A lysine on one helix of the target offers a binder three kinds of contact: a charged tip, a greasy stem and a backbone open to hydrogen bonding. The target is macrophage migration inhibitory factor (MIF) from Oscillospiraceae, and the binder is a helical minibinder of 87 residues. All structures and binding effects here are computed, not measured.

Target sequence: MPFLDVRTSCPVSSEQETLLKAELGKAISLIPGKSESSLMAQFTDNCRLWMGGEQDGPIAFVNVMIYGTAAQEACERFQAAVIPLLERELGAKHVYLKFEEVSRWFWN

Starting binder: GEEEKEEVKEEIRFTSKAYLSFFKVDLELKVELRKLKGSGDEKKKKKIEKRLEEIDKGMEFAAKLLDILDEELKEVEEEIEEEEENN

That lysine is target K26, met by binder Y19, D26, D56 and M59. Nearby, binder L20, F23 and L27 on helix 1 cover a nonpolar patch that includes target A27, A80, A81 and L85, with salt bridges around the rim. Each round edits the template, meaning the best binder so far.

Round 1. Can I order F23V without worrying about losing binding?

Result: No, predicted binding drops sharply. Binder F23 lies against target E23, A27, A81 and L85, and with valine the binder cannot be placed reliably. Valine is probably too short to cover the surface that the ring spans.

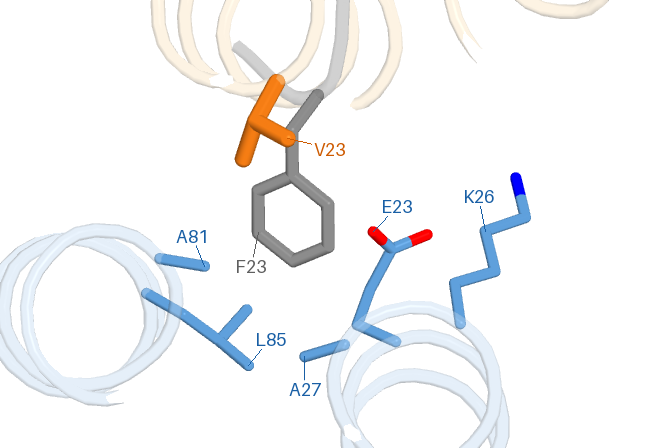
F23V is shown near target E23, A27, A81 and L85, with the old side chain gray, the new one orange and target residues blue. In every panel, a dashed line is a polar contact in that particular model; a bond that most other predictions lack is treated as absent in the text.

Round 2. Would S16Y, G58Q and D70E help or hurt the interaction with the target?

Result: Hurt, and badly, in the prediction. Binder Y16 keeps the contact with target R77 and adds target L30, binder E70 retains the aspartate's partners, and position 58 stays off the interface. Binder L66 loses target R77, which may reflect crowding, but the contacts do not explain so large a drop.

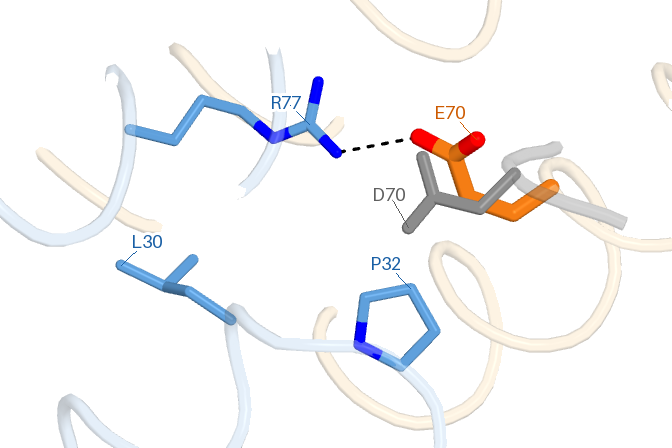
D70E is shown with target L30, P32 and R77.

Round 3. We are deciding which designs to keep, so should the variant with F23H, A63V and L66V bind worse than the template?

Result: Yes, it is expected to bind far worse. Binder H23 hydrogen-bonds to the backbone of target A81 but gives up target E23, A27 and L85. Binder V63 settles against target S29, binder V66 no longer reaches target R77, and the pose shifts. A polar ring may suit this patch poorly, though the blame cannot be assigned to one edit.

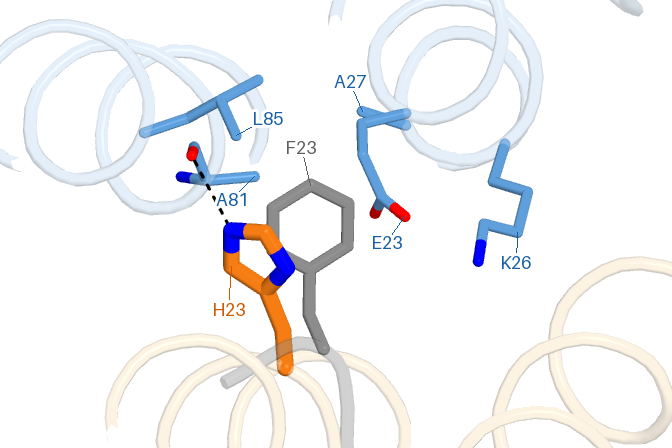
F23H is shown with target E23, A27, A81 and L85.

Round 4. What consequence does I12Y have for binding?

Result: Predicted binding becomes weaker. Binder I12 only grazes target E73 and R77, and tyrosine only grazes target A74. The larger ring gains no firm contact, but these faint touches leave the loss unexplained.

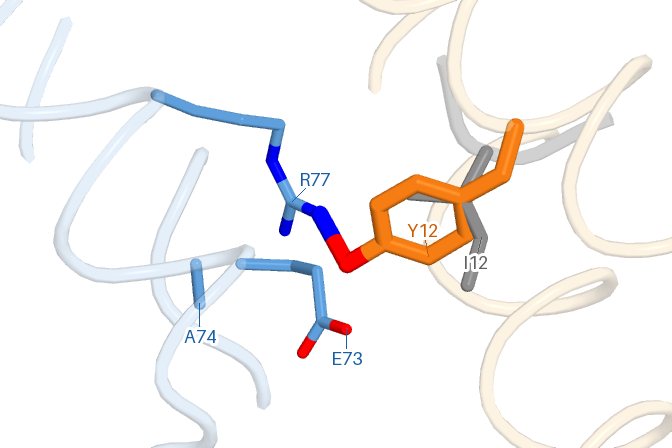
I12Y is shown with target E73, A74 and R77.

Round 5. What is your best estimate: do F23R, D56E and M59I strengthen, weaken or preserve binding?

Result: They weaken it greatly, by this estimate. No dependable pose emerges. Arginine brings a charge to the nonpolar patch under binder F23, a plausible cause, although the other edits both alter partners of target K26 and may contribute.

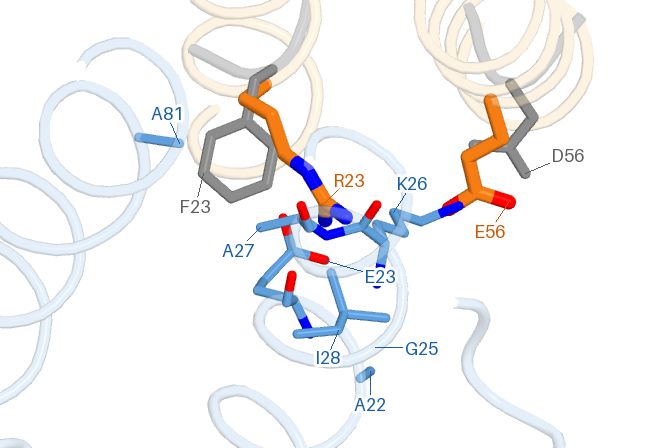
F23R and D56E are laid onto the template's pose, near target E23, K26, A27 and A81.

Round 6. Can I order V31T, K37E and D67N without risking binding?

Result: No, binding is predicted to drop. Binder K37, in a loop, pairs with target E15, and reversing its charge removes that salt bridge, though binder R34 picks one up there. Binder T31 loses light contact with target L19 and E89, while binder N67 meets target P32 as binder D70 lets go of it. The separate costs are unknown.

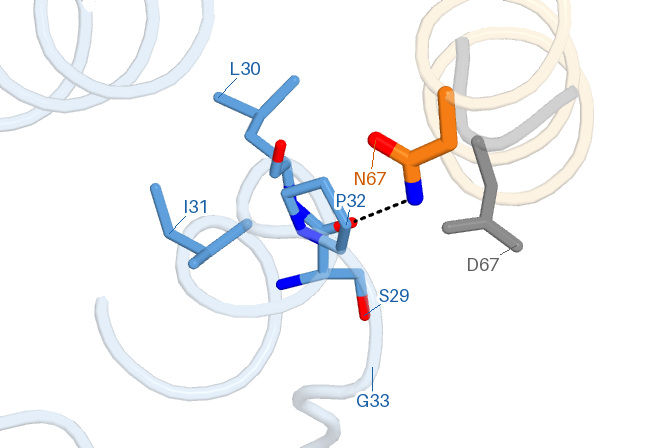
D67N is shown with target S29, P32 and G33.

Round 7. Would I12E, F23Y and L73Q help or hurt the interaction?

Result: Hurt, by a wide computed margin. The variant has no trustworthy placement on the target. Binder I12 and L73 merely skim the site near target E73, so suspicion falls on F23Y, whose added hydroxyl may be costly to bury. That edit is not tested alone, however.

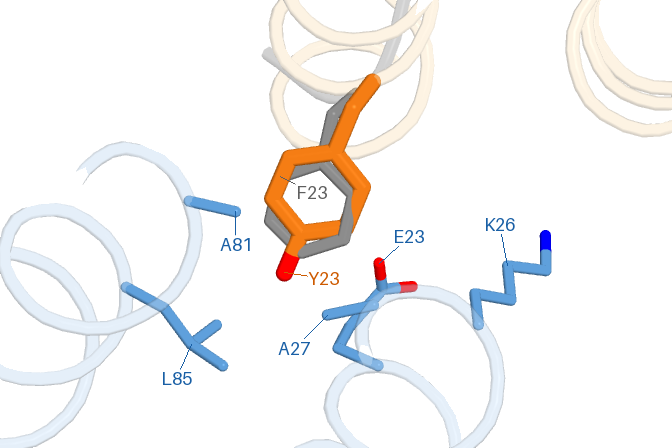
F23Y is shown with target E23, A27, A81 and L85.

Round 8. As we choose what to keep, should we expect L20M, L27M and D56E to make binding worse than the template's?

Result: Yes, far worse in the prediction. In the template, binder L20 covers target A80 and A81, and binder L27 rests on target L19, L85 and R88. The variant's pose is too uncertain to read. Flexible methionines may fit less snugly than leucines, and lengthening binder D56 may disturb its salt bridge to target K26.

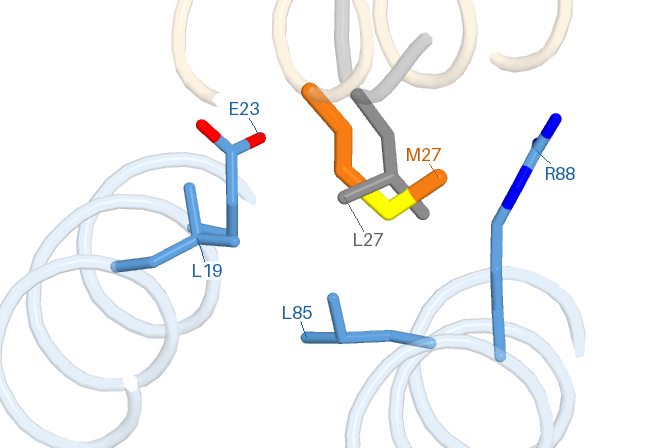
L27M is shown with target L19, L85 and R88.

Round 9. What does L66F do to binding?

Result: Modelled binding becomes weaker. Binder L66, on helix 2, leans on target R77, and phenylalanine keeps that contact while adding target L30. The contacts do not account for the decline, a reminder that touching more of the target need not help.

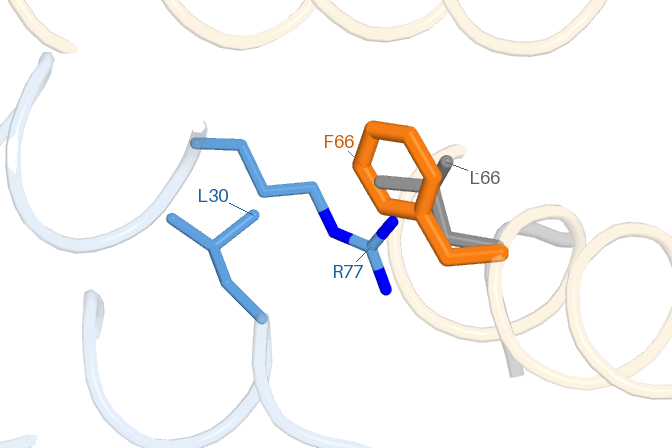
L66F is shown with target L30 and R77.

Round 10. Could you estimate whether V31I strengthens, weakens or preserves binding?

Result: It strengthens it, by this estimate. Binder V31 just brushes target L19 and E89, whereas isoleucine, one carbon larger, packs against target R88. Binder E28 now also lies against that arginine, its salt-bridge partner. The extra nonpolar reach probably fills a gap at the rim, and V31I joins the template.

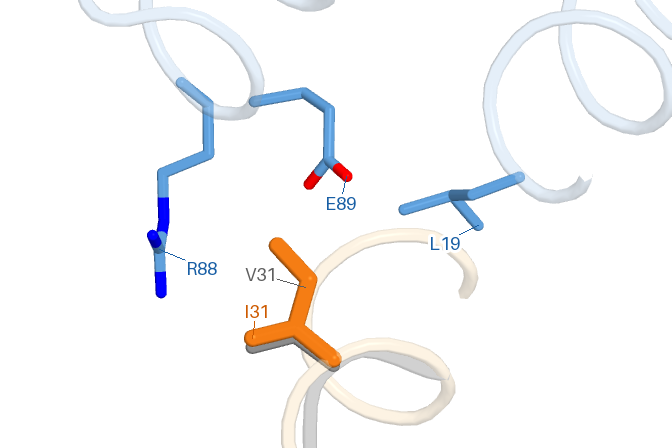
V31I is shown with target L19, R88 and E89.

Round 11. Can I order K30S, F61K and L65R without fear of losing binding?

Result: Yes, binding is predicted to improve. Binder K30 forms a salt bridge with target E23 but also sits near the like charge of target K26. Serine gives up both, and binder D26 gains a salt bridge to target K26. Relief of repulsion is a reasonable inference, since binder positions 61 and 65 make no lasting target contact, but K30S is not isolated. All three edits enter the template.

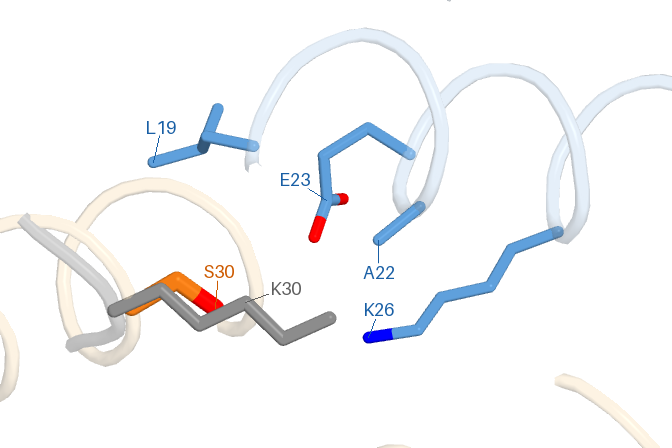
K30S is shown with target L19, E23 and K26.

Round 12. Would Y19W help or hurt the interaction?

Result: Neither, really, as computed. Tryptophan trades the tyrosine's hydrogen bond to the backbone of target K26 for broader packing across target K26, A27, L30 and A81. Meanwhile binder F23 loses target A27, and binder R34 and K37 lose target E15. Gains and losses seem to cancel, and the template keeps tyrosine.

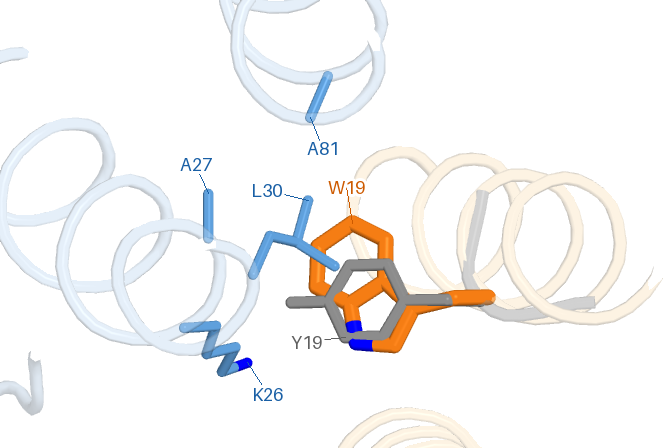
Y19W is shown with target K26, A27, L30 and A81.

Round 13. To help us sort the designs, should the S16T variant bind worse than the template?

Result: No, it is expected to bind about the same. Binder S16 rests against target R77, and threonine touches it more lightly. Either small hydroxyl side chain appears acceptable, and serine stays.

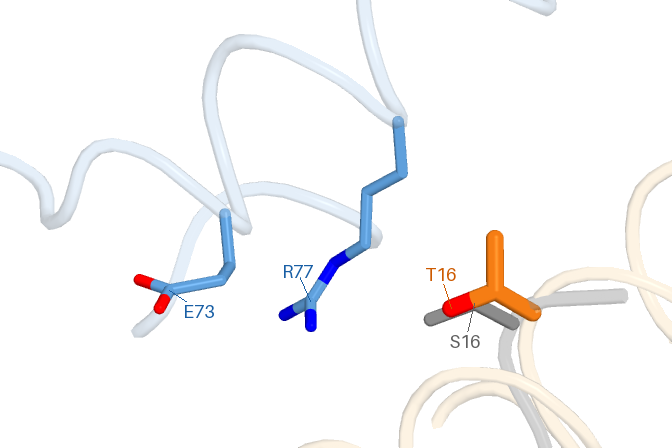
S16T is shown with target E73 and R77.

Round 14. What consequence does R34F have for binding?

Result: Predicted binding becomes much weaker. Phenylalanine still lies against target E15 but cannot replace the arginine's salt bridge to target E89, and the bridge from binder K37 to target E15 also disappears. This acidic end of the site seems to call for a positive partner.

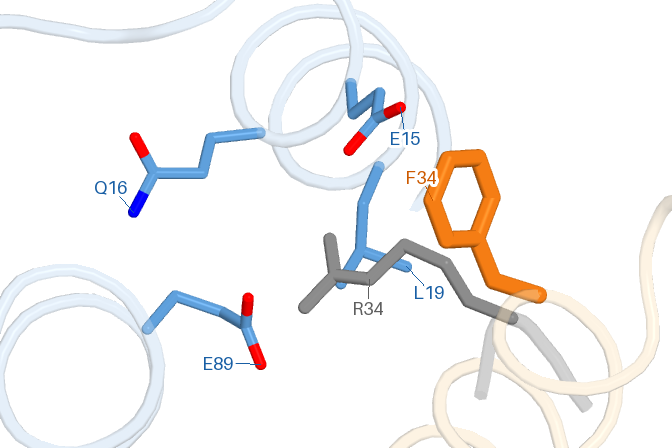
R34F is shown with target E15, L19 and E89.

Round 15. By your best estimate, do S16K, E28K and I31T strengthen, weaken or preserve binding?

Result: They weaken it severely, by this prediction. Binder K28 loses the glutamate's salt bridge to target R88, and binder T31 loses the packing on that same arginine. Binder K16 still touches target R77 but brings a like charge to it. Binder Y19 and M59 also lose contacts with target K26, so several causes are possible.

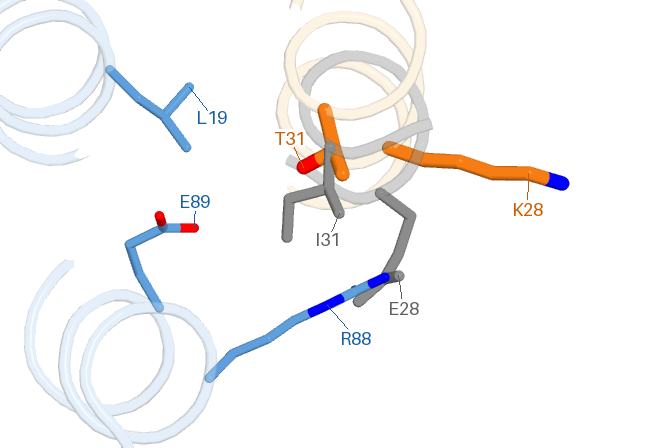
I31T and E28K are shown with target L19, R88 and E89.

Round 16. Can I order I31V, R34S and D67E and count on keeping binding?

Result: No, modelled binding falls steeply. Binder S34 reaches neither target E15 nor target E89, binder V31 only skims target R88, and binder E67 gains packing on target P32. The fall fits the single edits at positions 31 and 34 in rounds 10 and 14, although each edit's share is unknown.

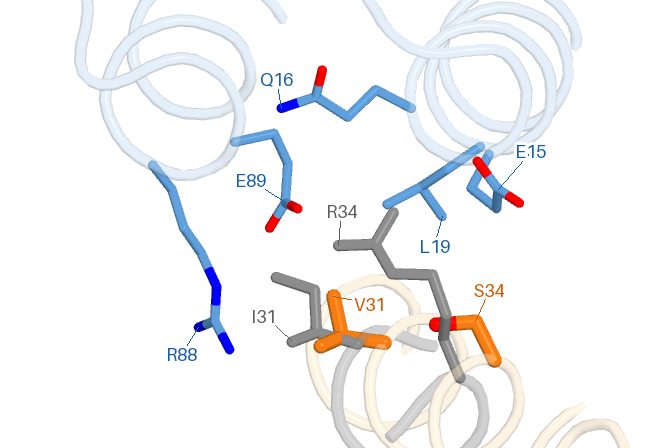
I31V and R34S are shown with target E15, R88 and E89.

Round 17. Would F22L help or hurt the interaction?

Result: Neither, according to the prediction. Binder position 22 makes no persistent target contact with either side chain. Elsewhere, binder S30 gains a hydrogen bond to target E23 and binder R34 one to the backbone of target E15, while binder K37 loses its salt bridge. The template keeps F22.

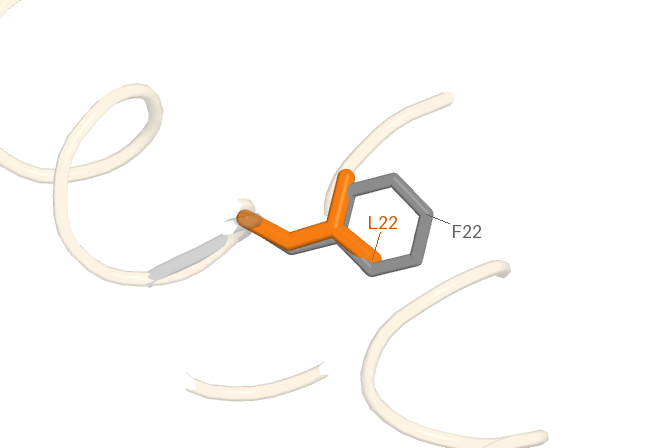
F22L is shown with no target residue close enough to draw.

The best design is the template from round 11, carrying K30S, V31I, F61K and L65R. It is predicted to bind far better than the starting design, and its interface is modelled with confidence.

Final binder: GEEEKEEVKEEIRFTSKAYLSFFKVDLELSIELRKLKGSGDEKKKKKIEKRLEEIDKGMEKAAKRLDILDEELKEVEEEIEEEEENN

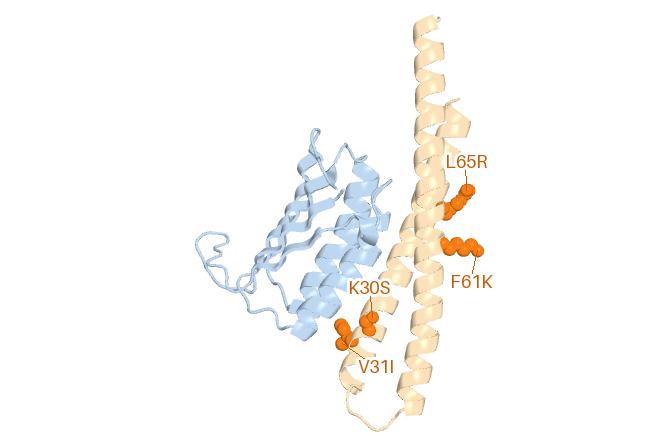
The whole final complex is shown with the target pale blue, the binder pale orange and the side chains that differ from the start as orange spheres.

The predictions favor a nonpolar center on binder helix 1, with phenylalanine at 23 and leucines at 20 and 27 over target A27, A80, A81 and L85. Every variant that replaces one of these fares far worse, though only F23V is tested alone. Beside that center, binder position 19 accepts tyrosine or tryptophan, 16 accepts serine or threonine, and 31 does better with isoleucine than valine.

At the rim, the predictions favor matched charges: binder R34 with target E89, binder E28 with target R88, binder D70 with target R77, and binder D26 and D56 with target K26, alongside a small neutral residue at binder position 30. The bridge from binder K37 to target E15 looks more dispensable, since variants can lose it and hold steady. On this evidence, avoid shrinking binder F23 or making it polar, removing the charge of binder R34, placing positive groups beside the target's lysine and arginines, and adding aromatic bulk at binder positions 12 and 66.